An exposed helical leucine marks this site on SdhE, a bacterial FAD assembly factor, and both chains of the starting antibody Fv gathered around it. No experiments were involved, so all structures and binding effects are computational predictions.

Target sequence: MEHDLIVNHLTKLHWACRRGMLELDVLLGNFLKEAYPGLPVEEKKIFVELLECADTDLFAWLLGQEKPAEGKFAKITEAIRCHAQSRVQL

Starting Fv: VH: EVQLVESGGGLVQPGGSLRLSCAASGFTLSSYYIHWVRQAPGKGLEWVASIYPDLGIISYADSVKGRFTISADTSKNTAYLQMNSLRAEDTAVYYCARETLLLIGGSGFSLALVYWGQGTLVTVSS VL: DIQMTQSPSSLSASVGDRVTITCRASQSISNVLAWYQQKPGKAPKLLIYSASYLQSGVPSRFSGSRSGTDFTLTISSLQPEDFATYYCQQGFITPLTFGQGTKVEIK

Folding the sequences together gives this model.
């Protein structure tokens, strides 16, 4: 995998965040813009791997109530969800 | 108080142009999806276009691609719909609407069109 | 694109009746389905989001449910103020699409 090269290629990451799904595009896009730059390199690599997962899995983990089957994604998906929570207006 | 106010509708001939405005108050427009949804007289709702300004996400219905342009001016907290090459079938009340994340249960999220303006009428006829 | 097939197109019912309106999505949309009420001359009003969640301020006689790609709006006891047109809408994938609408008339 060329994960190390992709970690710094913001244009490719923006494309990878665009799934054509209204809710996912916002969650992934805002996280990439606002939180991703401050992540440690190892967490950036995990985010890049996360973007390779199926849209239905990402939807269930980020918008729904399912936890990721693979433990390595638990921290990054929770970080994305927490970032999204900070933007919710009740 | 969240409000959306559409303006700019009117009578225009086929082939003409018109620009609609959606002035937002009570929230920062650039941080939300803003949609244009239209309704022809006596007909159902049809989504036209959306923009999420902070991320530059823009989408159009096939029926308007190439003719309509959605945009936003964050300094005026206003979204726009530039309508070119207008046709009779574009005659409708045009609504702008805001989506936001709503909580579902203790941990999930959903988007919905919670806030709507009152609409502005566009009539395209000879 | 995801087509939303809504039925019936219109119905007449008496005050107190149980009314059901259905929408079928042409493909999976998970639970990302909203129901709107629209009265003549007014903008649509959100009733139900995420298939079954009641929006704040909406009476509890309204409910929504999902079975696969089939979605149902139910009014348990129709009231005179429920005379309106109802639309389903999927928000799962752009382009957003609405059902054709159901006009509910009260006898």
């Amino acid at each position: 995998m060329e994960h190390d090269l992709i970690v710094n290629h913001l244009t490719k990451l923006h494309w990878a965040c665009r799934r054509g799904m209204l809710e996912l595009d916002v969650l992934l896009g805002n996280f990439l813009k606002e939180a991703y730059p401050g992540l440690p390199v190892e967490e950036k690599k995990i985010f890049v791997e996360l973007l390779e997962c199926a849209d239905t899995d990402l939807f269930a983990w980020l918008l729904g109530q399912e936890k990721p089957a693979e433990g390595k994604f638990a921290k990054i998906t929770e970080a994305i969800r927490c970032h999204a929570q900070s933007r919710v207006q009740l | 108080e969240v409000q959306l106010v559409e303006s700019g509708g009117g009578l225009v001939q086929p082939g003409g142009s018109l620009r609609l405005s959606c002035a937002a108050s009570g929230f920062t427009l650039s941080s939300y999806y803003i949609h244009w949804v239209r309704q022809a007289p006596g007909k159902g709702l049809e989504w036209v276009a959306s923009i999420y300004p902070d991320l530059g996400i823009i989408s159009y219905a096939d029926s308007v691609k190439g003719r309509f342009t959605i945009s936003a001016d964050t300094s005026k907290n206003t979204a726009y719909l530039q309508m070119n090459s207008l046709r009779a079938e574009d005659t409708a009340v045009y609504y702008c609407a805001r989506e936001t994340l709503l909580l579902i249960g203790g941990s999930g999220f959903s988007l919905a069109l919670v806030y709507w303006g009152q609409g502005t009428l566009v009539t395209v006829s000879s | 694109d995801i087509q939303m097939t809504q039925s019936p197109s219109s119905l007449s019912a008496s005050v107190g009746d149980r009314v059901t309106i259905t929408c079928r999505a042409s493909q999976s949309i998970s639970n990302v389905l909203a129901w709107y009420q629209q009265k003549p001359g007014k903008a649509p009003k959100l009733l139900i989001y995420s298939a079954s969640y009641l929006q704040s301020g909406v009476p509890s006689r309204f409910s929504g449910s999902r079975s696969g790609t089939d979605f149902t709006l139910t009014i348990s006891s129709l009231q005179p103020e429920d005379f309106a047109t109802y639309y389903c809408q999927q928000g799962f994938i752009t382009p957003l699409t609405f059902g054709q609408g159901t006009k509910v008339e009260i006898k």

Numbering is sequential along each chain, rather than by an antibody scheme; the leucine is target L22. Each mutant was made from, and compared with, the best design so far, called the parent.

## Mutant 1

Heavy-chain S31H and light-chain T94P together had a neutral predicted effect, and neither was kept. Heavy-chain H31, like the serine, only grazed the target. The proline still lay against target L22 but, lacking an amide hydrogen, lost the threonine's backbone hydrogen bond to target G20. That bond appeared dispensable here.

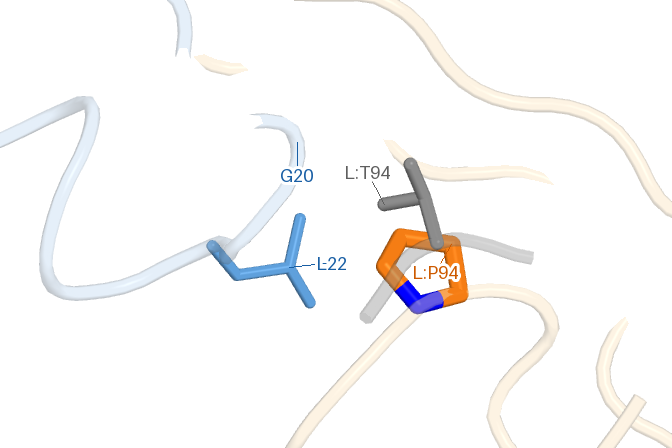
Light-chain T94P beside target G20 and L22, with the old side chain gray, the new one orange and target residues blue. In every panel, a dashed line is a polar contact in that particular model; only those that persist from model to model count as bonds in the text.

## Mutant 2

Heavy-chain L55K with light-chain I93N was computed to be strongly unfavorable. The leucine had rested against target V26, G29 and N30, while the isoleucine only brushed target G20 and M21. A charge may suit the leucine's snug position poorly, but no reliable complex was obtained, and the edits could not be separated.

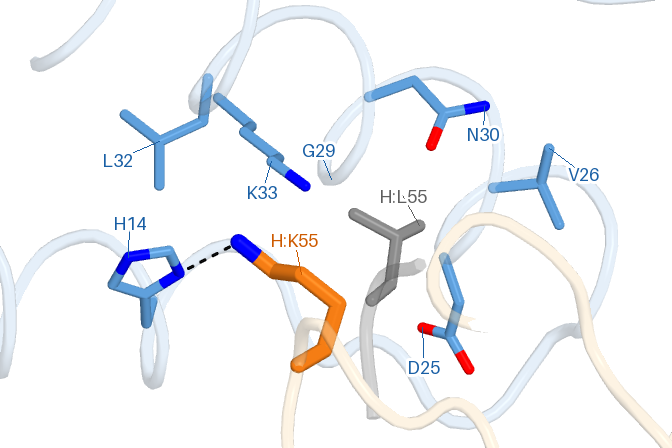
Heavy-chain L55K near target V26, G29, N30 and K33.

## Mutant 3

The predicted effect of heavy-chain Y33F, L101V and S110T was strongly negative. In the parent, the tyrosine covered target L22 and V26 and hydrogen-bonded to the L22 backbone, the leucine met target V88, and the serine grazed target E23. Removing the tyrosine hydroxyl or shortening the leucine could have been costly, but the mutant's placement was too uncertain to tell.

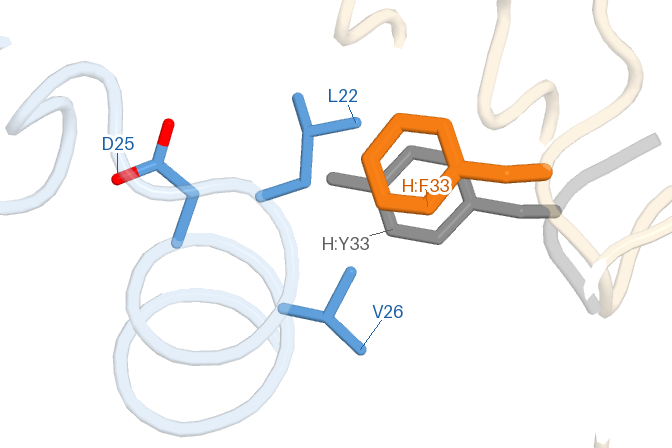
Heavy-chain Y33F with target L22, D25 and V26.

## Mutant 4

Heavy-chain S110T paired with light-chain L96I was expected to enhance affinity, and both edits entered the parent. The threonine formed a hydrogen bond to target E23, perhaps because its branched side chain held the hydroxyl more steadily than serine. The isoleucine preserved nonpolar contact with target L22. Neither edit was tested alone, but the result suggested that S110T had not been the main liability in mutant 3.

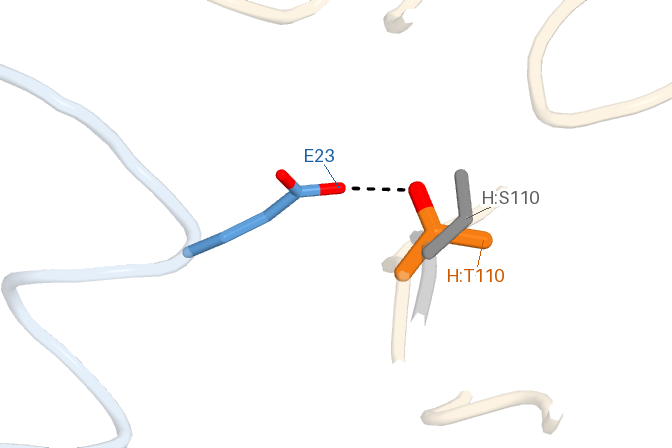
Heavy-chain S110T beside target E23.

## Mutant 5

Heavy-chain D54S, L103F and S107K were expected to reduce affinity sharply. The new serine retained a backbone hydrogen bond to target K33, and the phenylalanine lay on target A84 and Q85, whereas the leucine had met V88. The lysine gave up the hydrogen bonding of heavy-chain S107 to target R81, plausibly through repulsion between positive charges. Heavy-chain T110 and L111 also lost their bonds to target E23, suggesting a disturbance along CDR-H3.

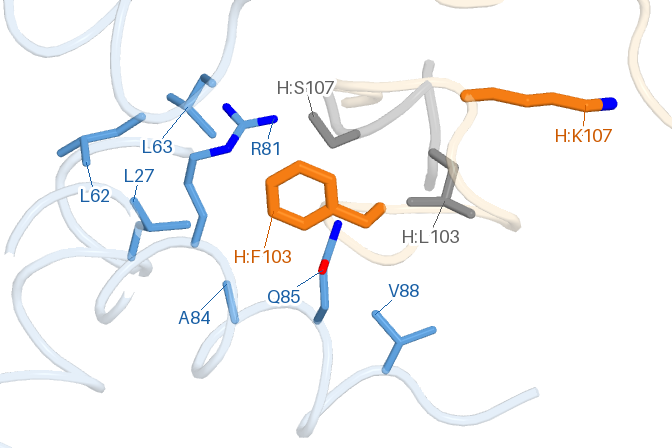
Heavy-chain L103F and S107K near target R81, A84, Q85 and V88.

## Mutant 6

Light-chain F92L had a positive predicted effect and was carried forward. Leucine retained the packing against target M21 and F59 and the backbone hydrogen bond with target L22. Light-chain I93 gained contact with target M21, while light-chain S30 left target F59. The smaller side chain may have let the loop settle around the methionine, although such similar contacts explain little.

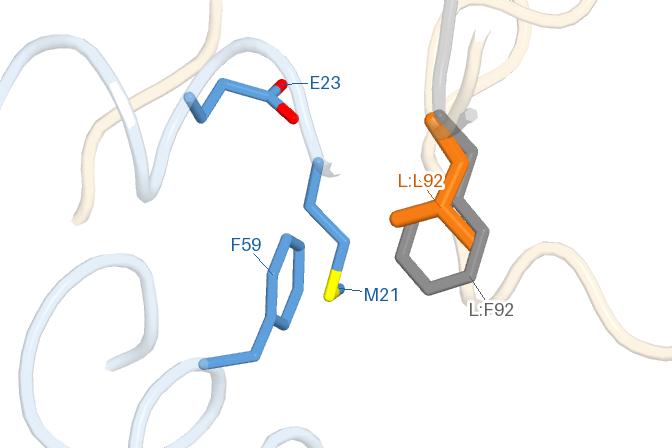
Light-chain F92L among target M21, E23 and F59.

## Mutant 7

Heavy-chain Y32D, L101I and Y115R left predicted binding about unchanged, so the parent stayed. Both tyrosines had only skimmed target Q89, and their charged replacements made no lasting contact. The isoleucine held target V88 but lost A84, R87 and a backbone bond with Q89. New contacts, including a hydrogen bond from heavy-chain Y52 to target R87, may have compensated.

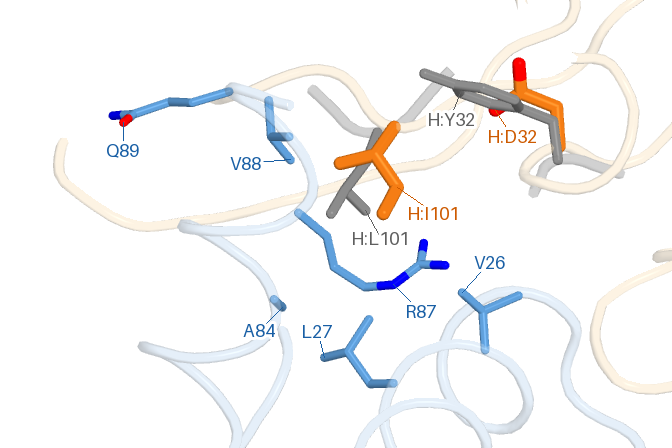
Heavy-chain L101I and Y32D near target A84, R87, V88 and Q89.

## Mutant 8

The combination of heavy-chain L101I, L102I and F109I was computed to be unfavorable. The phenylalanine had spanned target R81, A84, Q85 and V88 and bonded backbone to backbone with L63; its replacement merely brushed L63. Heavy-chain I101 again packed only against target V88, I102 made no stable contact, and hydrogen bonds to target R81 and E23 disappeared. Because L101I had been tolerated in mutant 7, F109I was a plausible but unisolated cause.

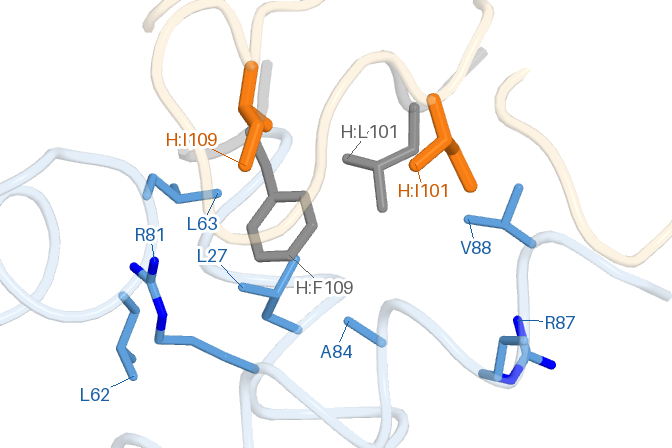
Heavy-chain F109I and L101I with target L63, R81, A84 and V88.

## Mutant 9

For light-chain L92F with I93Q, the predicted effect was strongly negative. Both new residues still touched target M21, but the phenylalanine lacked the leucine's backbone bond with target L22. Reversing the edit of mutant 6 probably accounted for part of the loss. A polar glutamine against the nonpolar methionine may have added to it.

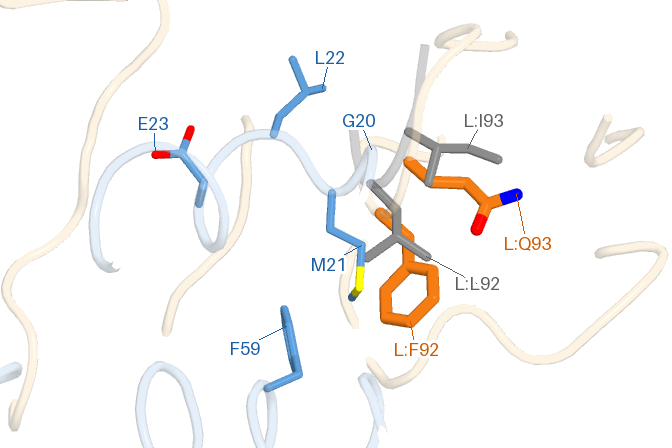
Light-chain L92F and I93Q beside target M21, L22 and F59.

## Mutant 10

Heavy-chain I104A and F109L, with light-chain S30N, were computed to be favorable, giving a new parent. The alanine's backbone bonded to target Q65, and the asparagine settled against target F59, where their predecessors had made only glancing contact. Heavy-chain L109 exchanged the ring's broad packing for contact with target L63 and, unlike isoleucine in mutant 8, kept the backbone bond there. Leucine branches farther from the backbone, which may suit this loop, but the gain could not be assigned to one edit.

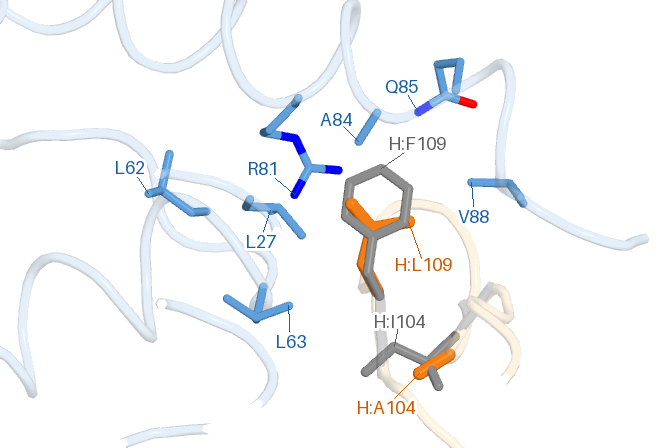
Heavy-chain F109L and I104A near target L63, R81, Q85 and V88.

## Mutant 11

Heavy-chain I57W was expected to reduce affinity. The isoleucine had leaned on target R18, and tryptophan additionally reached W15, C17, D25 and G29. However, heavy-chain Y33 lost its bond to the target L22 backbone, and heavy-chain Y52 left target V26. The bulky ring apparently won its extra surface by unsettling more valuable contacts.

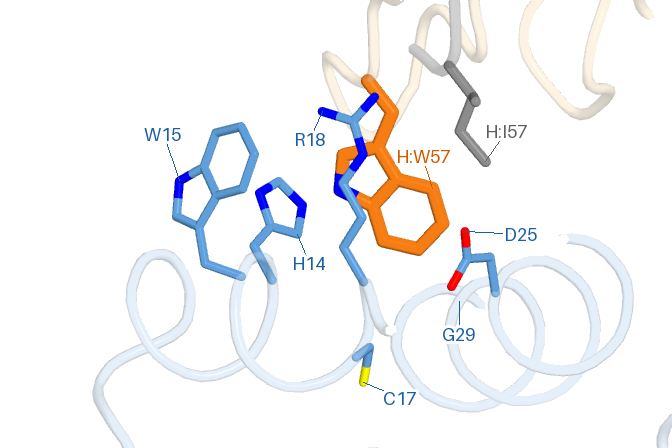
Heavy-chain I57W among target W15, C17, R18, D25 and G29.

## Mutant 12

A negative effect was predicted for heavy-chain T100S. Threonine had packed against target Q89, whereas serine found no steady partner and the binding pose shifted. Heavy-chain L101 and L102 also lost their hold on target Q89, and new polar contacts with target R87 and E23 did not make up the difference. The threonine methyl group probably helped seat CDR-H3 against the target's tail.

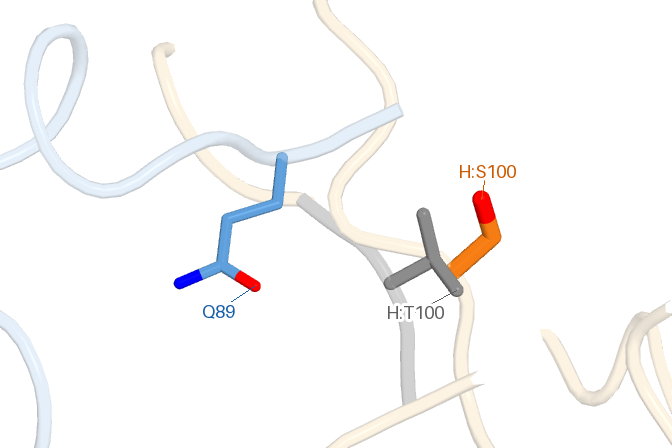
Heavy-chain T100S beside target Q89.

## Mutant 13

Heavy-chain I57A was computed to be unfavorable. Alanine scarcely reached target R18, and target L22 lost both its hydrogen bond from heavy-chain Y33 and its packing with heavy-chain L111. Since tryptophan had disrupted the same hydrogen bond, this position seemed to need an intermediate size that supports the neighboring contacts without crowding them.

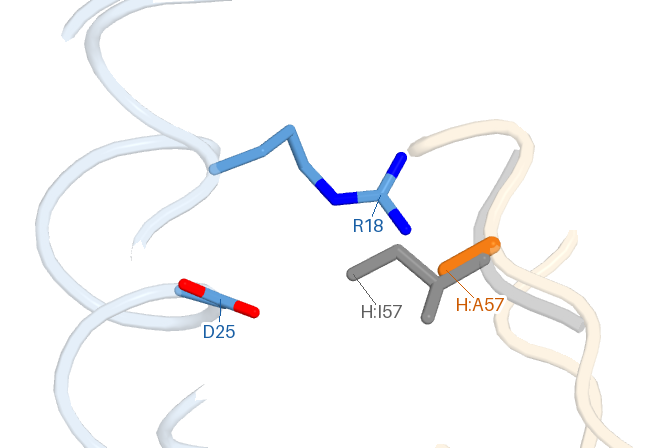
Heavy-chain I57A with target R18 and D25.

## Mutant 14

Light-chain N30K made little predicted difference and was not retained. Lysine lay against target F59 as asparagine had, suggesting that this position could accommodate either a neutral amide or a longer, charged side chain.

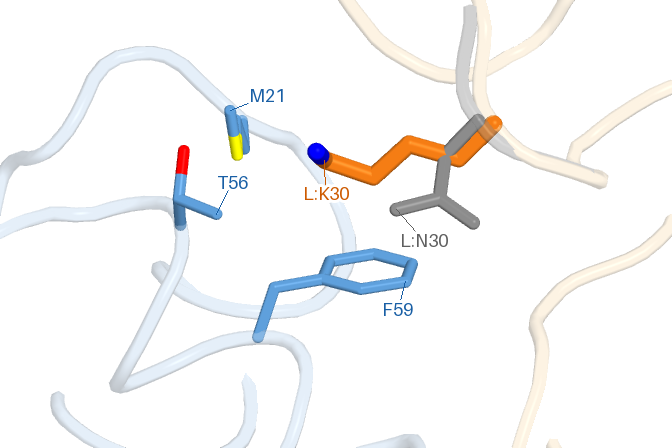
Light-chain N30K near target M21, T56 and F59.

## Mutant 15

Heavy-chain Y33F and L55R, combined with light-chain G91D, were expected to reduce affinity greatly. No dependable pose emerged, so any explanation rested on the parent. The edits removed the hydroxyl that bonded to the target L22 backbone, put a charge against target G29 and N30, and replaced a glycine bordering L22 with a carboxylate. Any of these could have contributed.

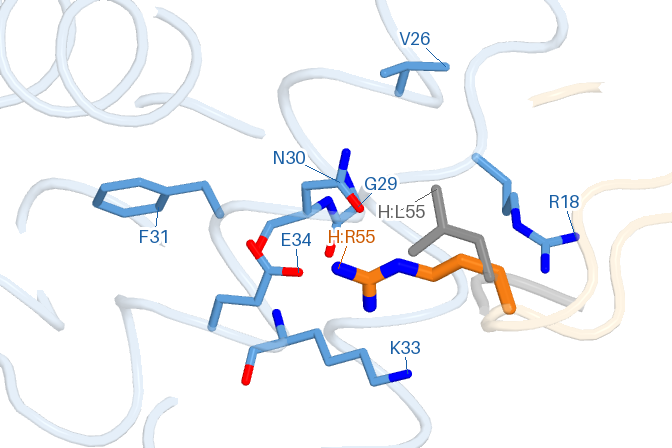
Heavy-chain L55R laid onto the parent's pose, near target R18, V26, G29 and N30.

## Final design and site preferences

Mutant 10 was the best design overall, with predicted binding far better than at the start. It carried heavy-chain I104A, F109L and S110T and light-chain S30N, F92L and L96I.

Final Fv: VH: EVQLVESGGGLVQPGGSLRLSCAASGFTLSSYYIHWVRQAPGKGLEWVASIYPDLGIISYADSVKGRFTISADTSKNTAYLQMNSLRAEDTAVYYCARETLLLAGGSGLTLALVYWGQGTLVTVSS VL: DIQMTQSPSSLSASVGDRVTITCRASQSINNVLAWYQQKPGKAPKLLIYSASYLQSGVPSRFSGSRSGTDFTLTISSLQPEDFATYYCQQGLITPITFGQGTKVEIK

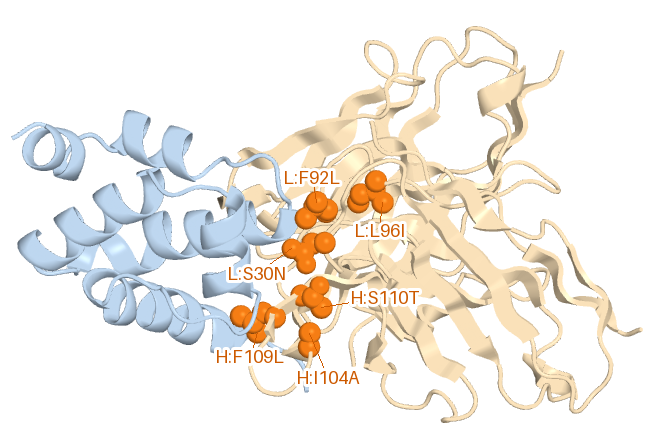
The final complex, with the target pale blue, the binder pale orange and side chains that differ from the start as orange spheres.

The predictions favored nonpolar cover for target M21, L22 and V26, supplied by light-chain L92, I93 and I96, heavy-chain L111 and the rings of heavy-chain Y33 and Y52. Single edits gave the clearest preferences: leucine over phenylalanine at light-chain 92, medium-sized isoleucine at heavy-chain 57 against target R18, and threonine over serine at heavy-chain 100 against target Q89.

Combined edits suggested that heavy-chain 110 suits a threonine bonded to target E23, while leucine at heavy-chain 109 and alanine at 104 suit backbone bonding to target L63 and Q65. Heavy-chain L101 and L103 provided aliphatic contact with target V88, and light-chain 30 accepted asparagine or lysine.

The predictions argued against a very large or very small residue at heavy-chain 57. Less certainly, since these changes came only in combinations, they disfavored losing the heavy-chain Y33 hydroxyl, adding positive charge at heavy-chain 55 or 107, and placing polar or charged side chains at light-chain 91 or 93, beside target M21 and L22.